# Mutating a minibinder against an SDR family oxidoreductase

The target is an SDR family oxidoreductase from Gammaproteobacteria.

Target sequence: MQLLVTGAANGIGASVTELAMKKGHQVVATDQDIKALNQRWKNQPSVRCEALDVRDEAQWQSLIRKLEGEGQTIDVLANVAGVLRSGRTGNLKGDDIRLMLEVNVQGAILGANAVAAHMIAHGVKGHIINVGSIASLYATPGNTIYAASKFAVRGFSIAAAGDLRPHGIAVTLVGPGPVKTGMLEQQRGDED

Starting binder: MSEAFKESYELMKEVMLQLYKEEEEEEEDDDDDDDDLIWVLIFEHRDDDGNLVEVTFKKEKKK

Computed backbone of the complex, before any changes:
């Protein structure tokens, strides 16, 4: 099958791309940083690198038209692209707020909407995966906008799953649970 | 469930395991506990029609 992966130059996106490639799938690997993307995936014939700013609807449409013009379809969208800018309420930067909401929320929604329209038009019984944080940062002090963006994507994913079910298209939000990275030996008991 | 869903769901489970393994390797004193850590599914949300709409994964101590 063919996956389209956002944020594929590093992190979760690179991990998704690598594992999909090793399982014999084709990957349209996308990232805003085309240099990093090309360097990461050089000499990988099953990985196609494409520049994409997920905030730009015209770039989404242009990429999909390019794939369709080559007779290709998208079976899976992995909406992995995201940004985090830490800050405390009372000192949030307007540009950081805008960036996080535009990339994490609008970018995921634009991608899901464009790829869903593509899947419907071509009768693809596909899967849209919205990927949350790779760290235990949801609803913690200093990561308020990031947490807000994650909850927004969750609400979208649940509703979009309902929208797309009649077309045989699944929508799933996938996120890591709390991660013990940097945890001291001092444990305060279970979090149950 | 479609073939795309089955393949992509298994893919994401393996990706999450890989992410936790990489974070473990970045910690210089991560063998301070003698606990076995395993992957567990800690949250699964299905809509009213039974479609899987959310999953959350975590490494937990075995037992």
């Amino acid at each position: 099958m063919q996956l389209l992966v956002t944020g594929a130059a590093n992190g979760i996106g690179a991990s998704v791309t690598e594992l999909a490639m090793k399982k014999g799938h084709q990957v349209v690997a996308t990232d805003q940083d085309i240099k990093a993307l090309n360097q990461r995936w050089k000499n990988q014939p099953s990985v196609r690198c494409e520049a994409l700013d997920v905030r730009d609807e015209a770039q989404w449409q242009s990429l999909i038209r390019k794939l369709e013009g080559e007779g290709q379809t998208i079976d899976v969208l992995a909406n992995v692209a995201g940004v985090l800018r830490s800050g405390r309420t009372g000192n949030l930067k307007g540009d950081d707020i805008r960036l996080m909401l535009e990339v994490n929320v609008q970018g995921a929604i634009l991608g899901a909407n464009a790829v869903a329209a593509h899947m419907i038009a071509h009768g693809v019984k596909g899967h849209i995966i919205n990927v949350g944080s790779i760290a235990s940062l949801y609803a913690t002090p200093g990561n308020t906008i990031y947490a807000a963006s994650k909850f927004a994507v969750r609400g979208f994913s649940i509703a979009a799953a309902g929208d797309l079910r009649p077309h045989g298209i699944a929508v799933t939000l996938v996120g890591p649970g709390p991660v013990k990275t940097g945890m001291l030996e001092q444990q305060r008991g279970d979090e149950d | 469930m479609s073939e795309a869903f089955k393949e992509s769901y298994e893919l994401m489970k393996e990706v999450m395991l890989q992410l936790y393994k990489e974070e473990e390797e970045e910690e210089e004193d991560d063998d301070d506990d003698d606990d076995d850590l395993i992957w567990v599914l800690i949250f699964e949300h299905r809509d009213d029609d039974g479609n899987l709409v959310e999953v959350t994964f975590k490494k937990e101590k075995k037992k």

All structures and binding outcomes here are computed predictions, and none has been measured experimentally.

## M16F and W39M

The binder's helical M16 lies against target V174 and P176, while W39, in its first strand, has no lasting partner. The variant is predicted to bind far better and becomes the running best, carrying both mutations forward.

F16 additionally reaches target I12, and M39 meets target G177 and P178. The binder resettles so that its first strand, rather than its second, pairs with the target's L173–V179 strand. Fuller hydrophobic packing and this new pairing probably help, though neither mutation can be credited alone.

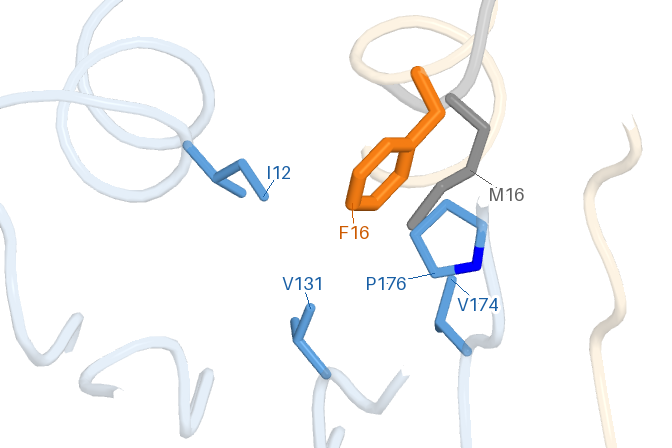
M16F beside target I12, V131, V174 and P176, with the old side chain gray, the new one orange and target residues blue. The close-ups each come from a single predicted structure, whose polar contacts are dashed; the text follows the consensus of the predictions, so the two can differ.

## A4W, D36Q and I38M

Binder A4, early in the helix, touches target G126; loop residue D36 and strand residue I38 make backbone hydrogen bonds to target T181 and V179. Predicted binding is worse.

Both bonds survive, M38 touches target T181, and W4 engages target M1 and D75. Binder S2 stops resting against target K125, so the bulky indole may unsettle the helix tip.

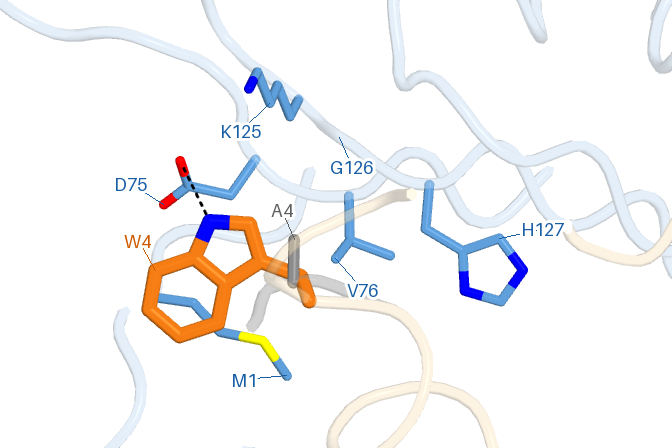
A4W among target M1, D75, K125 and G126.

## V40K and I42N

In the binder's first strand, V40 and I42 cover target V179 and I134, bonding through their backbones to target G177 and G175. This pair is predicted to bind worse.

The binder moves, K40 disengages, and N42 only grazes target G177 and P178. Polar side chains probably suit this greasy surface poorly, and the backbone bonds go with the packing.

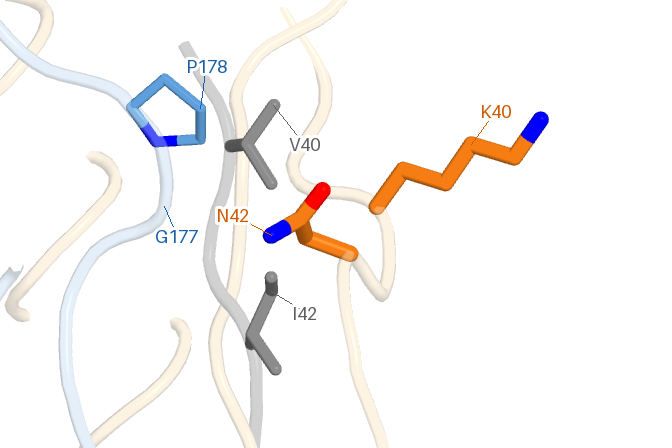
I42N and V40K near target G177 and P178, with the old binder overlaid on the new pose.

## A4I, D32I and I38E

Binder A4 touches target G126, D32 sits unengaged in the loop, and I38 pairs with target V179. Predicted binding is essentially unchanged, so the mutations are dropped.

I4 adds target D75, and I32 stays free. E38 keeps its backbone bond and lies against target V179 and T181, but repulsion from target E185 may offset the added packing.

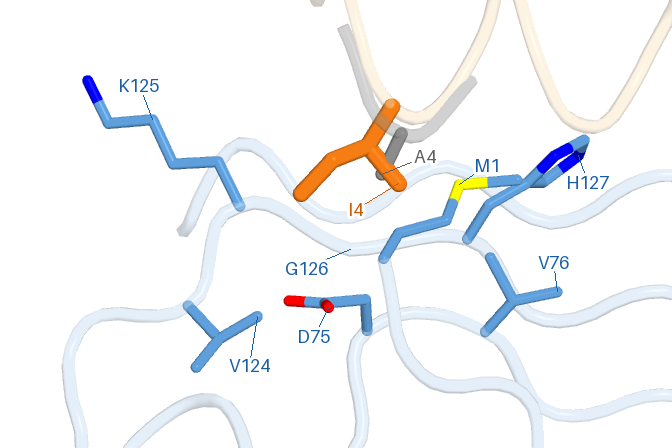
A4I near target M1, D75 and G126.

## D36E and F43W

Binder D36 bonds to the target's T181 backbone, and strand residue F43 covers target T172 and V174. The variant is predicted to bind far worse.

In the rearranged complex, E36 loses its hold and W43 merely brushes target R154. Tryptophan may be too large for the phenylalanine's site, although D36E could contribute.

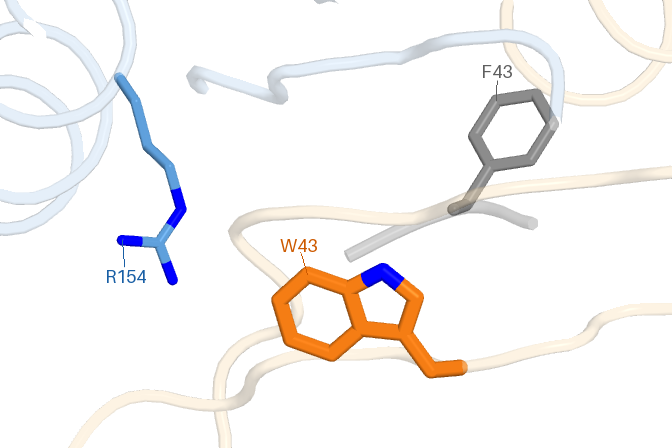
F43W and target R154, with the old binder overlaid on the new pose.

## A4D, F5T and E44Y

On the binder's helix, A4 touches target G126, and F5 target H127 and A170. Strand residue E44 forms a salt bridge with target R154, touches I158 and pairs with L173. Predicted binding is far worse.

D4 meets target M1, T5 loses target A170, and Y44 retains only target L173. Lost aromatic packing at the helix tip and lost strand contacts could both matter.

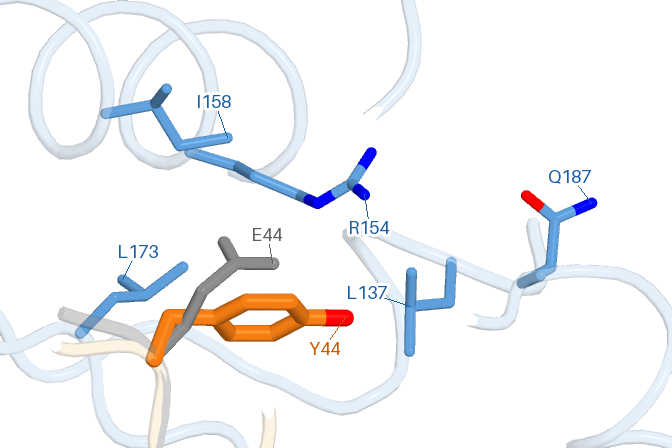
E44Y among target L137, R154, I158 and L173.

## S8L and E14R

The binder's helical S8 nestles against target V76 and hydrogen-bonds to H127; E14 touches target L19 and forms a salt bridge with K23. This variant is predicted to bind far worse.

No reliable binding arrangement emerges, so there are no contacts to interpret. Plausibly, leucine crowds a small polar site while arginine repels the target's lysine.

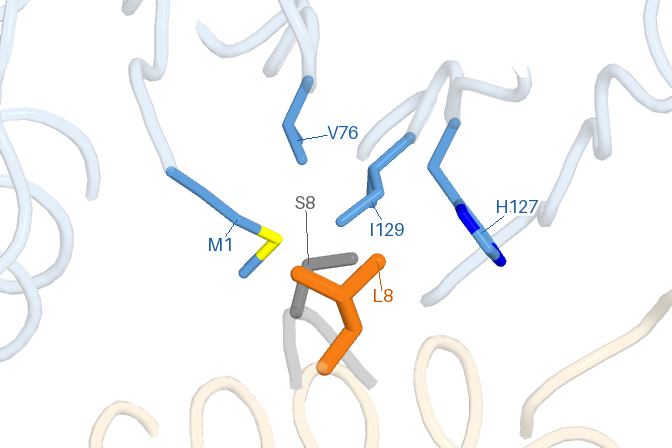
S8L with target M1, V76, H127 and I129.

## L19Q, E44I and H45Y

The binder's helical L19 skims target I12 and S15. On its strand, E44 engages target R154, I158 and L173, and H45 touches target T172. The combination is predicted to bind better, and all three mutations enter the running best.

I44 gives up the salt bridge but lies against target I158 and L173, with backbone pairing intact. Y45 keeps target T172, Q19 remains peripheral, and binder V40 gains target I134. A better hydrophobic match is plausible, though the mutations are not tested separately.

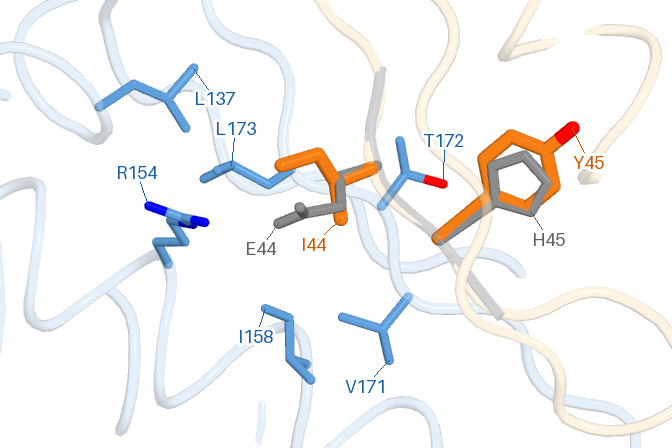
E44I and H45Y beside target R154, I158, T172 and L173.

## I44P and E54R

Binder I44 holds target I158 and L173, whereas second-strand E54 has no regular partner. Predicted binding becomes far worse.

The binder slips, with I42 now pairing to target L173. P44 makes only glancing contacts, and R54 approaches the like-charged target R154. Proline lacks the amide hydrogen used in strand pairing, making it the likelier cause.

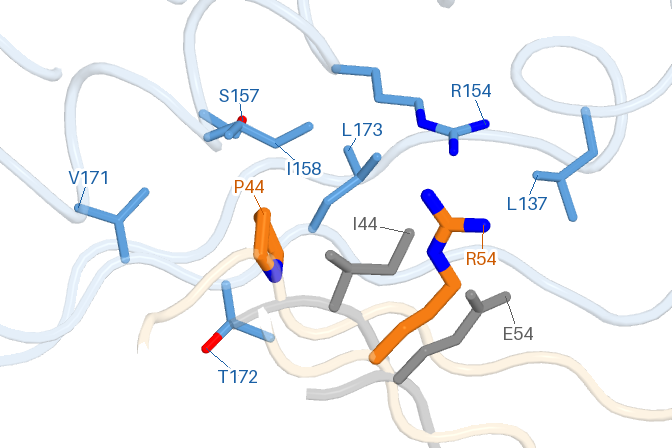
I44P and E54R near target R154, I158 and L173.

## F16Y, I42Q and F43M

Binder F16 contacts target I12, V174 and P176; I42 covers target I134 and L137; F43 covers target T172 and V174. The variant is predicted to bind about equally well and is not kept.

Y16 preserves the ring's contacts, Q42 loses target L137 but keeps its backbone bond, and M43 loses target V174. A new salt bridge from binder E54 to target R154 may partly compensate.

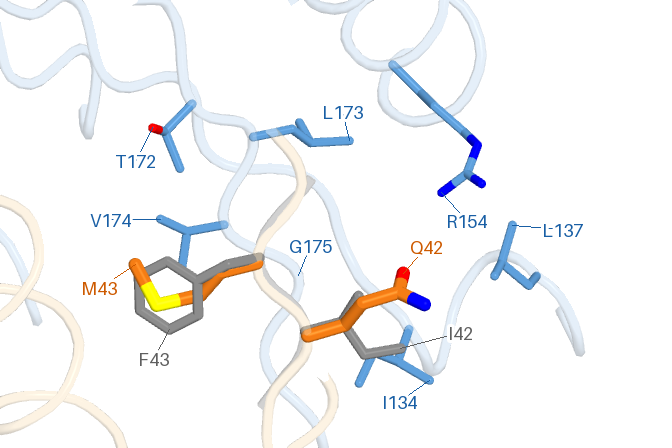
I42Q and F43M beside target I134, L137, T172 and V174.

## E14I and E54R

Binder E14 engages target L19 and K23, while E54 is free. Predicted binding hardly changes, and the running best stands.

I14 retains target L19 without the salt bridge, and R54 brushes target L137. The bridge to target K23 therefore seems dispensable.

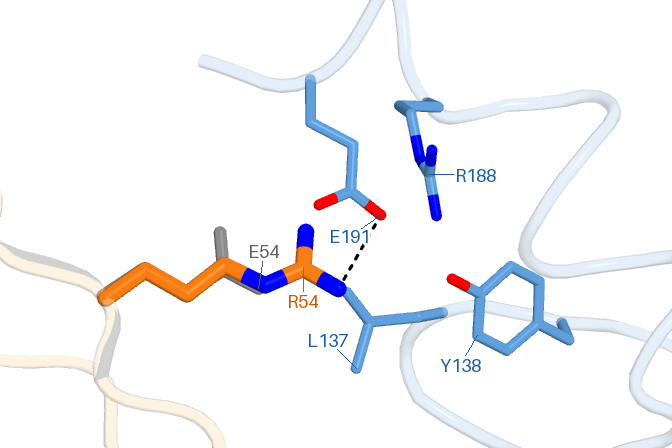
E54R near target L137, Y138, R188 and E191.

## I42D and R46Y

Binder I42 covers target I134 and L137; further along the strand, R46 touches target A161 and hydrogen-bonds to the I158 backbone. The pair is predicted to bind worse.

D42 still pairs with target G175 but abandons both hydrophobic partners. Y46 spreads over target A161, G162 and R165 without the hydrogen bond. Either loss could explain the decline.

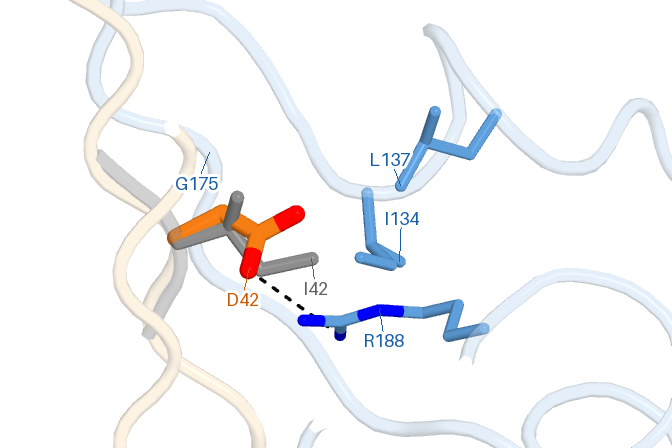
I42D among target I134, L137, G175 and R188.

## F5L and L11M

On the binder's helix, F5 rests against target H127 and A170, and L11 against target L19 and A20. These conservative mutations leave predicted binding worse.

Both positions keep their partners, and M11 adds target K23, though binder A4 leaves target G126. The contacts offer no clear explanation.

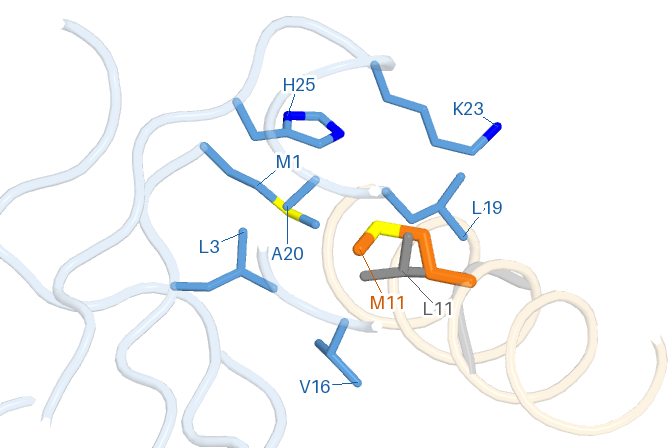
L11M beside target L19, A20 and K23.

## E7R and D49N

The binder's helical E7 touches target M1, and loop residue D49 skims target R165. The variant is predicted to bind much as before and is set aside.

R7 and N49 make the same contacts, suggesting that neither negative charge matters much.

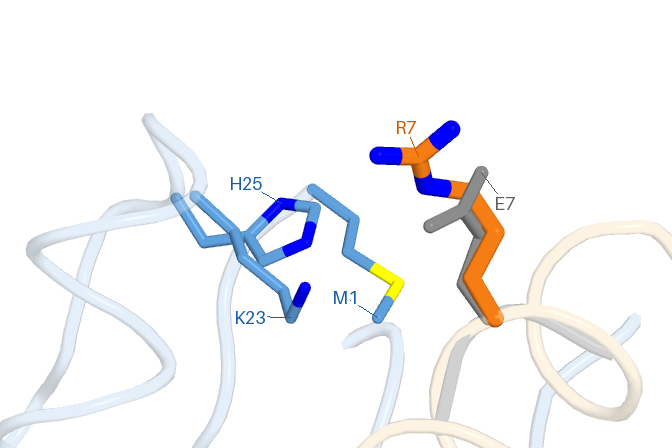
E7R near target M1, K23 and H25.

## F5L, S8E and F16V

Binder F5 meets target H127 and A170, S8 meets target V76 and H127, and F16 spans target I12, V174 and P176. The result is far worse predicted binding.

L5 keeps its partners, E8 touches target M1 and V76 without the H127 hydrogen bond, and V16 reaches only target P176. The helix probably loses support at several points.

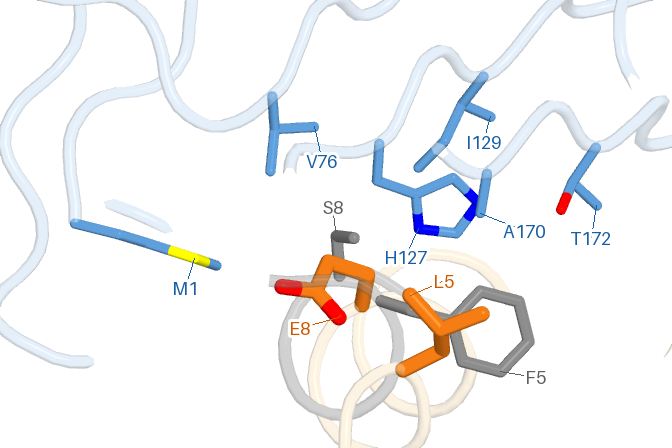
S8E and F5L among target M1, V76, H127 and A170.

## L37E and I38Q

At the start of the binder's first strand, L37 lies against target K180, and I38 touches target T181 and L184 while pairing with V179. Predicted binding is about the same, and neither mutation is retained.

Side-chain packing fades, but Q38 preserves the backbone bond, which may be what matters most here.

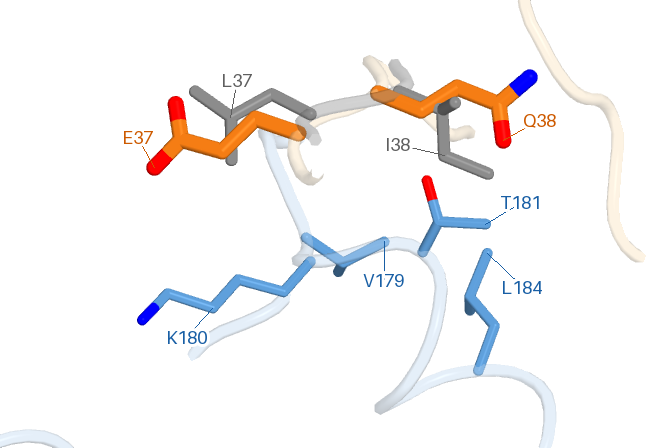
I38Q and L37E beside target V179, K180, T181 and L184.

## M12F, E22K and M39F

On the binder's helix, M12 contacts target V16 and I129 while E22 is unengaged; strand residue M39 touches target G177 and P178. Predicted binding shows no real change, so the running best remains.

F12 adds target A78 and V80, K22 stays free, and F39 keeps only target P178. Gains and losses may cancel.

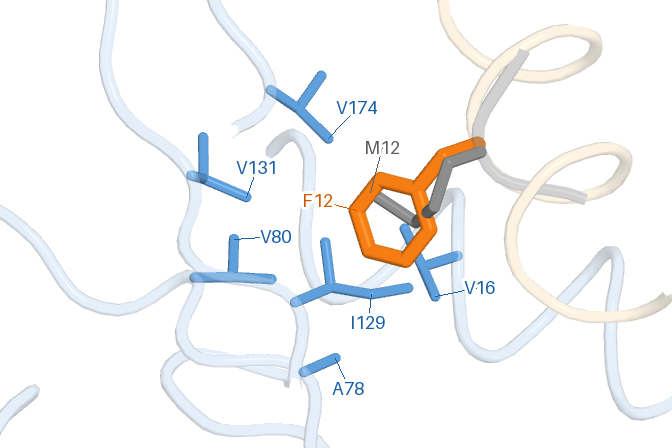
M12F among target V16, A78, V80 and I129.

## What the target wants

The best design carries M16F, L19Q, W39M, E44I and H45Y, and is predicted to bind far better than the start, with a confidently modelled interface.

Final binder: MSEAFKESYELMKEVFLQQYKEEEEEEEDDDDDDDDLIMVLIFIYRDDDGNLVEVTFKKEKKK

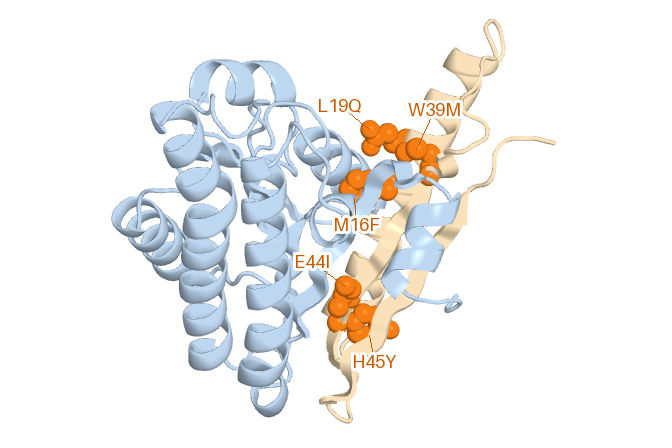
The final complex, with the target pale blue, the binder pale orange and mutated side chains as orange spheres.

The predictions favor a binder strand whose residues 38, 40, 42 and 44 pair with target V179, G177, G175 and L173. Its core is best hydrophobic: V40 and I42 over target I134, F43 over target T172 and V174, and I44 against target I158. Binder R46 adds a hydrogen bond. On the helix, they favor aromatic rings at 5 and 16, a small hydrogen-bonding residue at 8, and nonpolar side chains at 11, 12 and 15.

Binder positions 7, 37, 38 and 49 appear tolerant. Because mutations come in groups, the warnings are inferences: avoid proline in the paired strand, charge at 40 or 42, tryptophan at 43, larger residues at 8, and smaller ones at 5 or 16.